Client: A tryptophan on one of the target's strands meets both a strand and a helix of my 64-residue minibinder. The target is a Sphingomonadales sigma-70, region 4 family protein.

Target sequence: MPAFAFYLISNDGEPSMRLVDVPDVDAAKTWAMDAIRHGSLHSIRFWDGVRVIEVKRPAMRQPRQKPSDAEERGKRMIAMKAKGMKLREIAAAFGISIGRVRDVMAREELRAREEATQTNRAALSGRANNVLRHLVIEPEADPAERDRLLPERVATLTRGKIMNLGNSGKVTLAEIEAWLWERGYCLSDDI

Starting binder: SGEEVRFYLFGETLILDLDDPEEAARKLRRVEEKFGKDPELRESLKEFLEFADEVMKEYERRKQ

Predicted structure:
């Protein structure tokens, strides 16, 4: 079983070297990610048999999610209905039409259902989700199963391939990389 | 054994003894001679040789 020589750079810029006995490239990536996550390392490089793989902490941190004002308003309307208020009364409380109340509540109910059953997609921005809609994942699986497989399938792509999906930019790519990092994956560059 | 590095490279296993840097350098030169004329491998080989050199230099520096 081949040992992987890791060239490590600390956050202070100091180099070092380690030999790690792992069974394959995916195991080497996992080891490197764990070492960076738990230590004072900036980056780790190793030879995979074809090229030098570099693993490093993503440049963009995953943004903390905060409910939008629209999301908060929709949640309040739903709570008022659950307490027995009629739509007419809710509309009056918010100064809008009954039709708009229905629209706001329906949008929030859909968002909440998707968040509960599609937690990986829910952690991405709308733009990132649109980019990844072009990726076909087990077309016969239900949405929850496709969502569970999504990070693993995205991780099989290179950065170049993701940039080509839906004409994504560097900001969207960085978001996807941070999202993968939190889930135990990293992307490769094109060969 | 002691401080050996194993590389899997173009269908072969290369073992470098970091405590014998002259022999390791000779093995790397043989790899360059064997694969260096293949234009499809040229970029990969250059990248490998640079990486192996960095590993050997870091090992030598830390021995002091």
């Amino acid at each position: 079983m081949p040992a992987f020589a890791f060239y490590l750079i600390s956050n202070d810029g100091e180099p070092s070297m380690r030999l790690v006995d792992v069974p394959d490239v995916d195991a080497a990536k996992t080891w490197a990610m764990d070492a960076i996550r738990h230590g004072s390392l900036h980056s780790i490089r190793f030879w995979d048999g074809v090229r030098v793989i570099e693993v490093k902490r993503p440049a963009m941190r995953q943004p903390r999610q905060k409910p939008s004002d629209a999301e908060e308003r929709g949640k309040r309307m739903i709570a008022m209905k659950a307490k027995g208020m009629k739509l007419r009364e809710i509309a009056a409380a918010f100064g809008i039409s009954i039709g708009r109340v229905r629209d706001v509540m329906a949008r929030e109910e859909l968002r909440a259902r998707e968040e509960a059953t599609q937690t990986n997609r829910a952690a991405l921005s709308g733009r990132a989700n649109n980019v990844l809609r072009h990726l076909v994942i087990e077309p016969e699986a239900d949405p929850a199963e496709r969502d569970r497989l999504l990070p693993e399938r995205v991780a099989t792509l290179t950065r170049g391939k993701i940039m080509n999906l839906g004409n994504s930019g560097k900001v969207t790519l960085a978001e996807i990389e941070a999202w993968l990092w939190e889930r135990g994956y990293c992307l490769s560059d094109d060969i | 054994s002691g401080e050996e590095v194993r590389f899997y490279l173009f269908g072969e296993t290369l073992i470098l003894d970091l405590d014998d840097p002259e022999e390791a350098a000779r093995k790397l030169r043989r790899v360059e001679e064997k694969f260096g004329k293949d234009p499809e491998l040229r970029e990969s080989l250059k990248e490998f040789l640079e990486f192996a050199d960095e590993v050997m230099k870091e090992y030598e520096r830390r021995k002091q």

Consultant: That is target Trp47. Every structure and binding effect here is computed from a model of the interface, not measured. Each mutant is compared with the parent sequence, the best binder up to that point.

Client: Does Val5Ile with Leu9His match, exceed or fall short of the parent sequence?

Consultant: Its predicted binding falls short. On the binder's first strand, Val5 rests against target Leu19, and Leu9 against target Trp47. The mutant cannot be placed reliably. Histidine may be too polar here, but neither mutation is isolated.

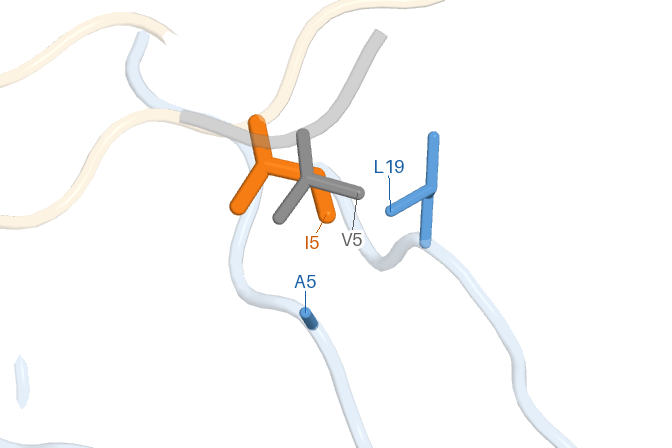
Val5Ile beside target Ala5 and Leu19, with the old side chain gray, the new orange and target residues blue. The close-ups each come from a single predicted structure, whose polar contacts are dashed; some don't hold up in repeat predictions, and the text doesn't count them.

Client: Does Phe48Val with Arg61Trp retain less affinity?

Consultant: Yes, far less is predicted, and the binding mode becomes uncertain. In the parent's second helix, Phe48 contacts target Trp47, while Arg61 hydrogen-bonds to target Pro15's backbone. Either loss could matter.

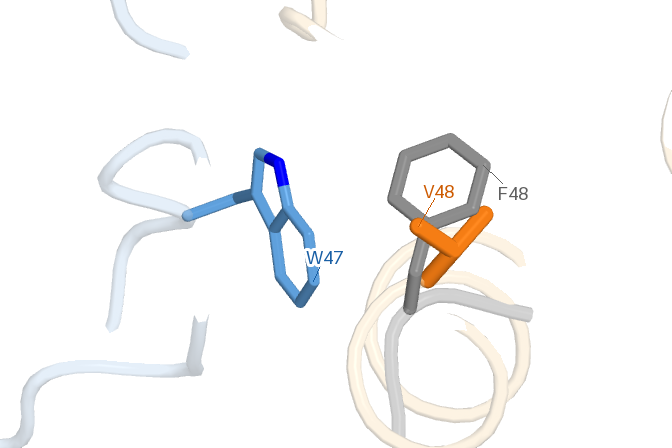
Phe48Val near target Trp47, overlaid on the earlier pose.

Client: Where does Glu4Leu land?

Consultant: Above the parent sequence in predicted binding, so it carries forward. Both side chains at this first-strand position merely graze target Leu19, so the contacts don't explain the gain.

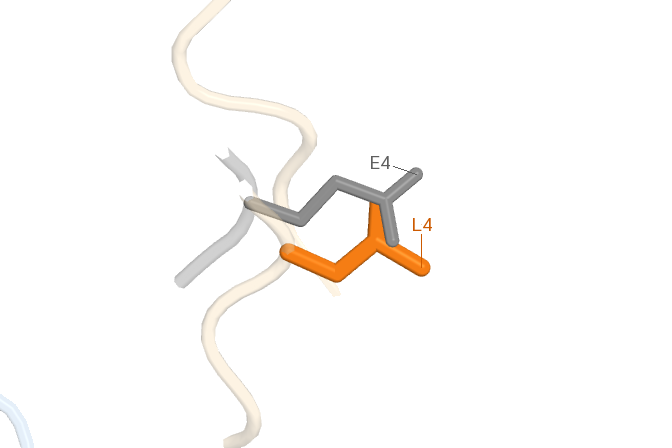
Glu4Leu, with no target residue close enough to draw.

Client: Does Glu54Thr help, hurt or make no difference?

Consultant: It is computed to be neutral, so Glu54 stays. On the second helix, threonine still touches target Tyr7 but loses the salt bridge to target Arg45. That bridge may be dispensable, or new first-strand contacts may compensate.

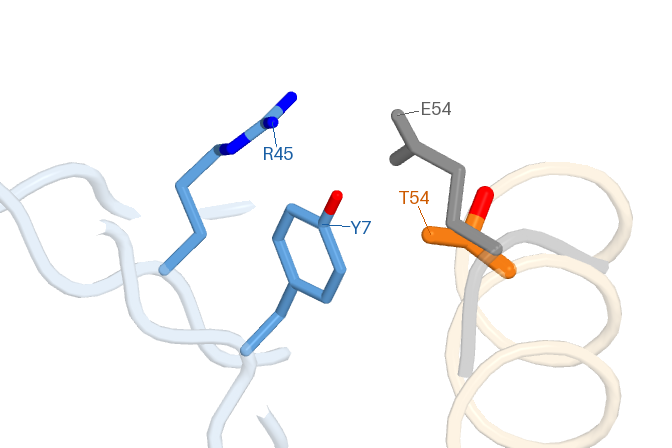
Glu54Thr beside target Tyr7 and Arg45.

Client: Is binding preserved with Ser44Tyr and Glu47Ile?

Consultant: No, predicted binding drops sharply, leaving no dependable pose. Helix residues Ser44 and Glu47 hydrogen-bond to the backbones of target Val50 and Val52, respectively. Tyrosine may be too bulky, and isoleucine's side chain cannot hydrogen-bond.

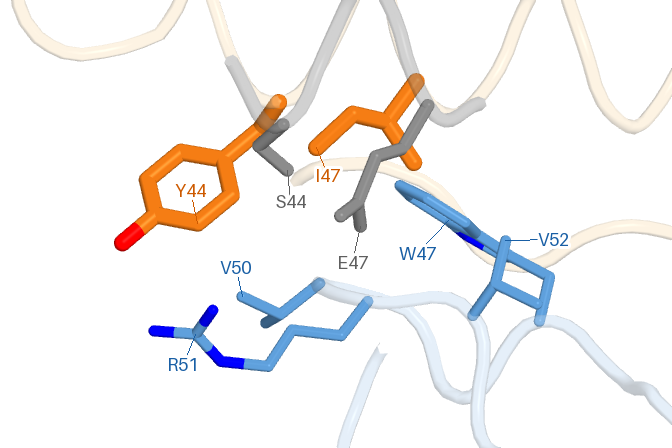
Ser44Tyr and Glu47Ile near target Trp47, Val50, Arg51 and Val52.

Client: How does Glu3Phe with Ser44Asp compare?

Consultant: It falls far short in the prediction, with no settled placement. The parent's loop residue Glu3 leans on target Leu19. Aspartate probably cannot replace serine as a hydrogen-bond donor to target Val50, though the phenylalanine may share the blame.

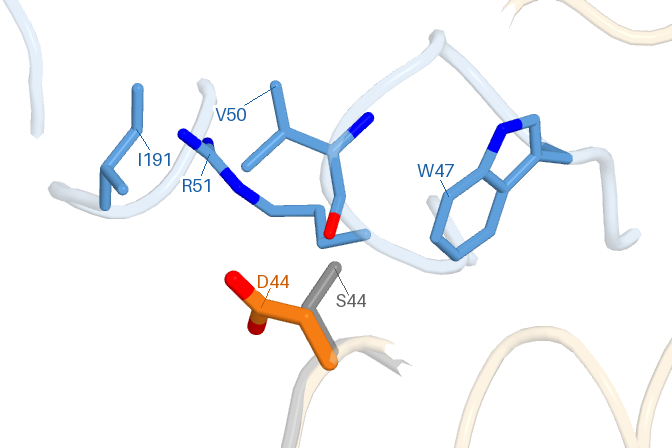
Ser44Asp near target Trp47, Val50 and Arg51, overlaid on the earlier pose.

Client: Does Phe48Val alone cost affinity?

Consultant: Yes, a large loss is expected, even with binder Arg61 intact. The mutant has no convincing pose. Valine is probably too short to replace phenylalanine against target Trp47, and it suits helices less well.

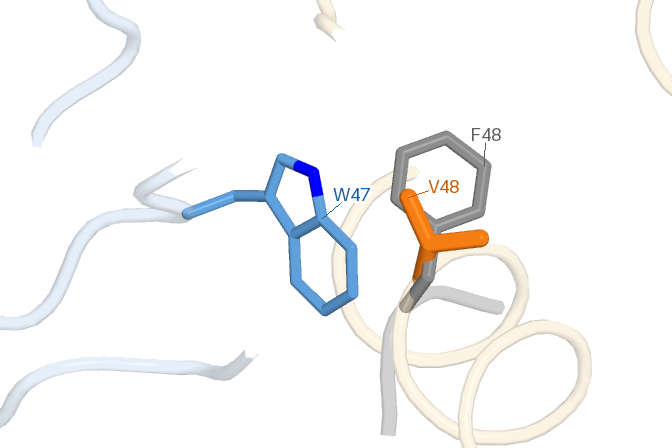
Phe48Val beside target Trp47.

Client: Where does Leu9Met with Leu18Val land?

Consultant: Far below the parent sequence in modelled binding, with its position unresolved. Binder Leu9 lies against target Trp47, while loop residue Leu18 only brushes target Met17. Leucine's shape may matter at either position, since both replacements remain hydrophobic.

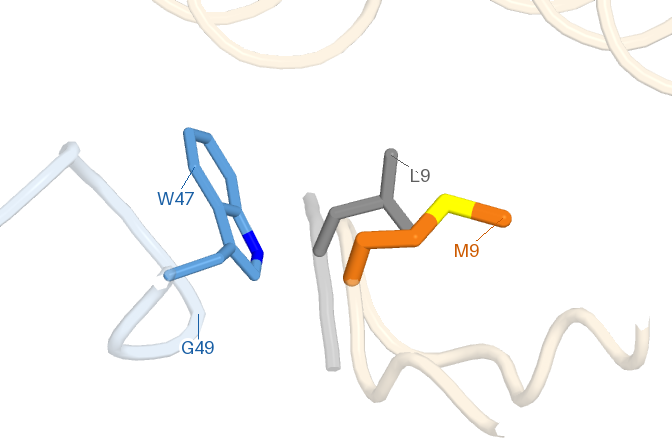
Leu9Met near target Trp47 and Gly49.

Client: How do you rate Glu58Trp with Arg62Tyr?

Consultant: It hurts predicted binding badly. Late in the second helix, Glu58 spans target Tyr7, Pro15, Ser16 and Met17, whereas tryptophan reaches only Met17. Neither residue at binder position 62 makes lasting contact. Despite some first-strand gains, binder Val5, Phe7 and Phe51 lose contacts, suggesting that the added bulk shifts the interface.

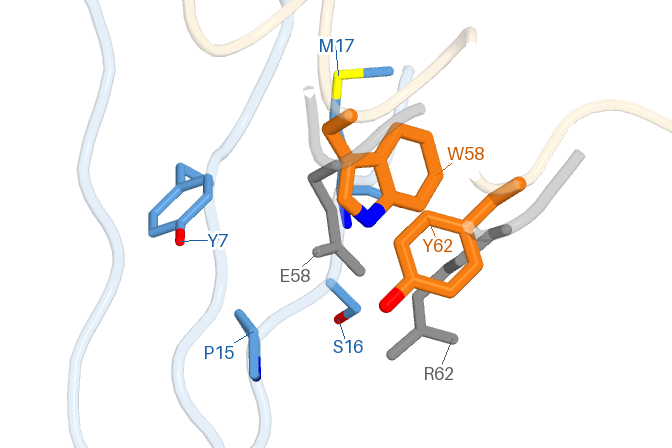
Glu58Trp and Arg62Tyr near target Tyr7, Pro15, Ser16 and Met17.

Client: Is binding preserved with Tyr8Pro and Val55Ile?

Consultant: Preserved and improved, by prediction, so both join the parent sequence. On the first strand, Pro8 keeps the backbone hydrogen bond to target Trp47 and now nestles against target Phe4, Trp47 and Gly49. On the helix, Ile55 extends valine's contact with target Ala5 to Tyr7 and Met17. Both plausibly fill nonpolar space better.

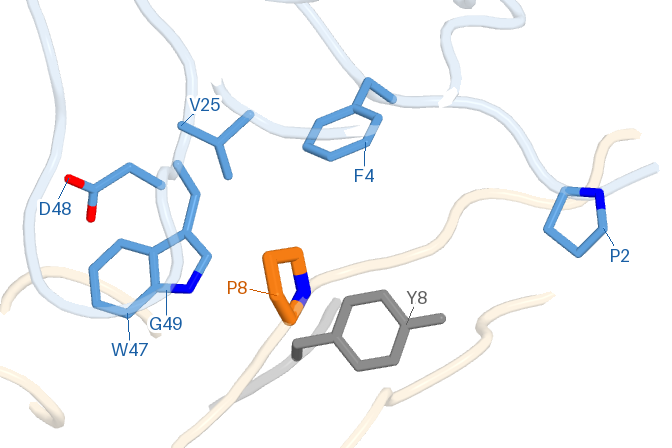
Tyr8Pro near target Phe4, Trp47 and Gly49.

Client: Does Glu47Thr match, exceed or trail that parent?

Consultant: It roughly matches it in computed binding and is not adopted. Threonine still touches target Val52 but loses the hydrogen bond to its backbone and the contact with target Arg51, so both seem dispensable.

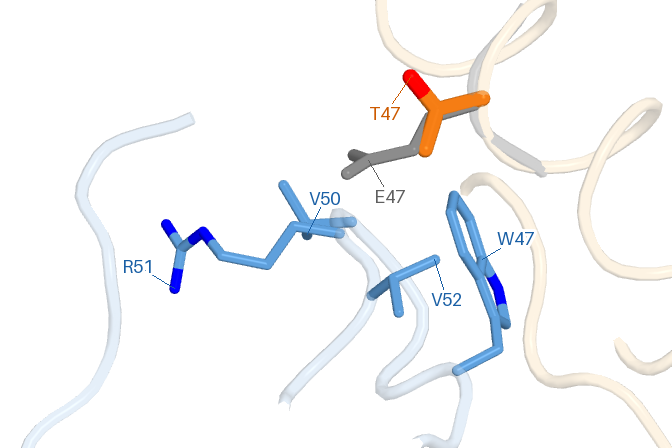
Glu47Thr near target Trp47, Val50, Arg51 and Val52.

Client: Does Glu58Leu with Arg62Gln retain less affinity?

Consultant: No, it is predicted to hold more, and both carry forward. Leu58 keeps glutamate's contacts with target Pro15, Ser16 and Met17 and adds Tyr7. Where Arg62 skims target Met17, Gln62 settles against it and Ser16 and hydrogen-bonds to Met17's backbone. Together these apparently outweigh losing binder Glu54's salt bridge.

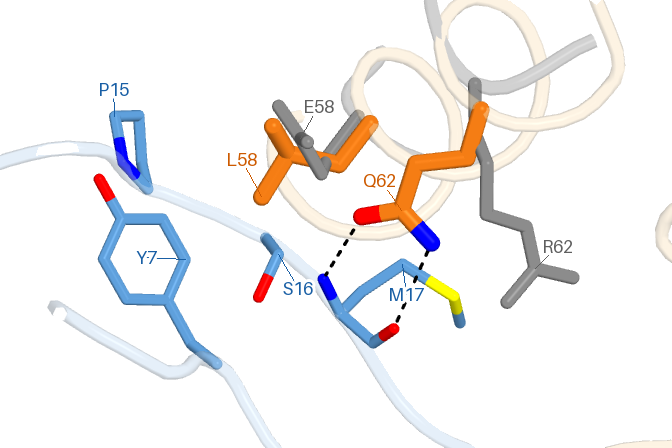
Glu58Leu and Arg62Gln near target Tyr7, Pro15, Ser16 and Met17.

Client: Where does Leu18Gln land?

Consultant: Below the parent sequence in predicted binding. This loop leucine now sits against target Leu19, but glutamine finds no stable partner. The binder's first strand also loses hydrogen bonds to target Ala3 and Val22, so leucine may help seat it.

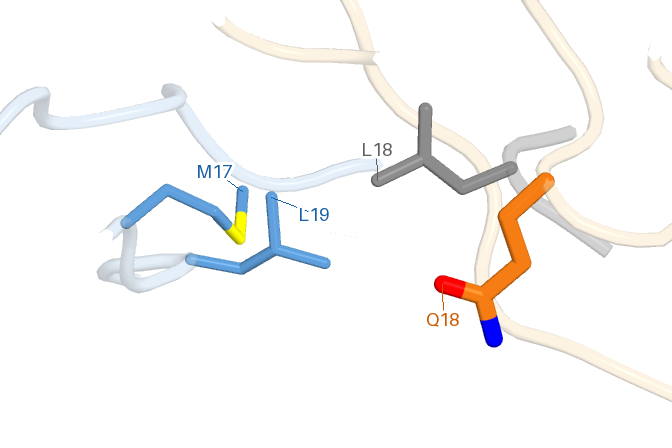
Leu18Gln beside target Met17 and Leu19.

Client: Is Leu4Phe with Ile55Met helpful, harmful or neutral?

Consultant: Harmful, the model says. Binder Phe4 keeps leucine's contact with target Pro2 and backbone bond to Ala3. Binder Met55 keeps isoleucine's partners and adds target Phe6, while binder Arg6 leaves target Phe4. These contacts don't clearly explain the decline.

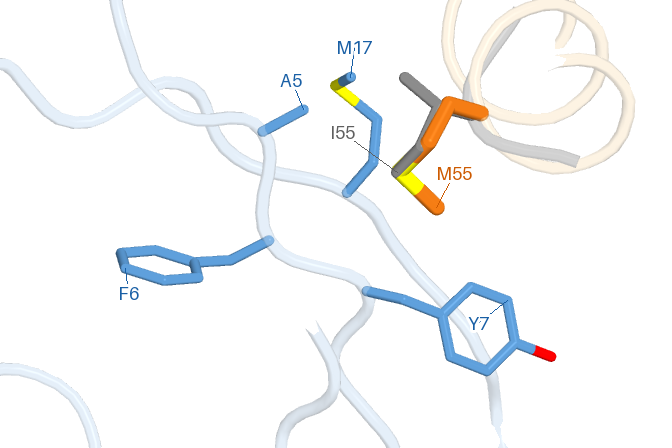
Ile55Met near target Ala5, Phe6, Tyr7 and Met17.

Client: Is binding preserved with Leu4Pro and Pro8Tyr?

Consultant: No, it is predicted to weaken. Binder Pro4 loses target Pro2 and the backbone bond to Ala3, plausibly because proline lacks an amide hydrogen. Binder Tyr8 keeps only the backbone bond to target Trp47, and binder Arg6 loses contacts too.

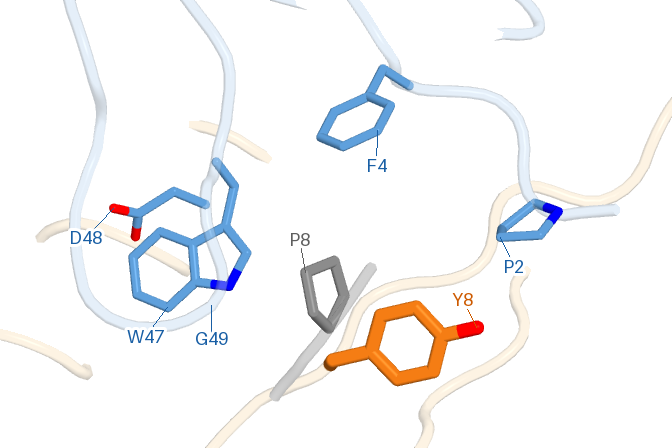
Pro8Tyr near target Phe4, Trp47 and Gly49.

Client: How does Pro8Glu with Ile55Val measure up?

Consultant: It falls short in computed binding. Glutamate retains the backbone bond to target Trp47 but gives up proline's fit against target Phe4, Trp47 and Gly49, while valine no longer reaches target Tyr7. Thinner nonpolar packing is a likely cause.

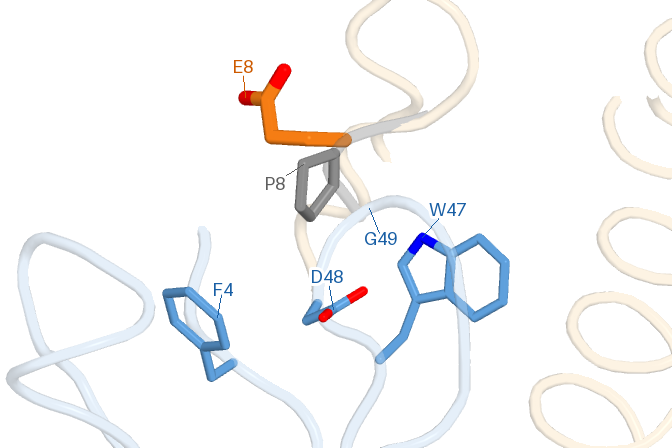
Pro8Glu near target Phe4, Trp47, Asp48 and Gly49.

Client: Does Phe48Trp retain less affinity?

Consultant: No, about the same is expected, and Phe48 stays. Either ring meets target Trp47, although binder Phe7 loses touch with target Ala5. Given valine's result, a large aromatic seems to suit this position.

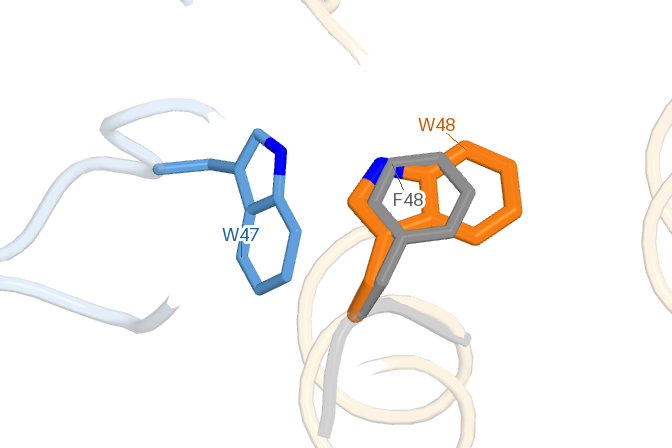
Phe48Trp beside target Trp47.

Client: Which design comes out best?

Consultant: The one carrying Glu4Leu, Tyr8Pro, Val55Ile, Glu58Leu and Arg62Gln. Its predicted binding is far better than the start's, and its interface is modelled confidently.

Final binder: SGELVRFPLFGETLILDLDDPEEAARKLRRVEEKFGKDPELRESLKEFLEFADEIMKLYERQKQ

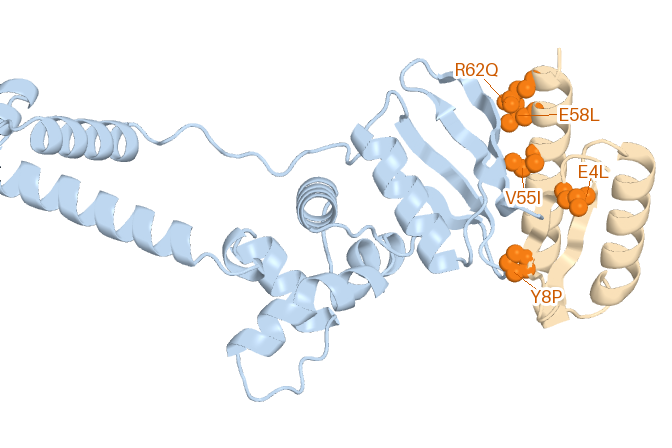
The final complex, with the target pale blue, the binder pale orange and side chains that differ from the start as orange spheres.

Client: What does this target want from a binder?

Consultant: The predictions favor surrounding target Trp47 with nonpolar binder residues: an aromatic at 48, leucine at 9 and proline at 8, alongside the unvaried Phe7 and Phe51. They favor a first strand that hydrogen-bonds to target Ala3, with leucine at 4, and a loop leucine at 18 against target Leu19.

Along the helix, they favor small, hydrogen-bonding Ser44, then aliphatic Ile55 and Leu58 over target Tyr7 and Met17, and polar Gln62 reaching the target backbone. Binder positions 47 and 54 tolerate threonine.

They disfavor valine at 48 and glutamine at 18. On the weaker evidence of paired mutations, they also disfavor replacing binder Leu9 or Ser44, proline at 4, and bulky aromatics at 58 and 62.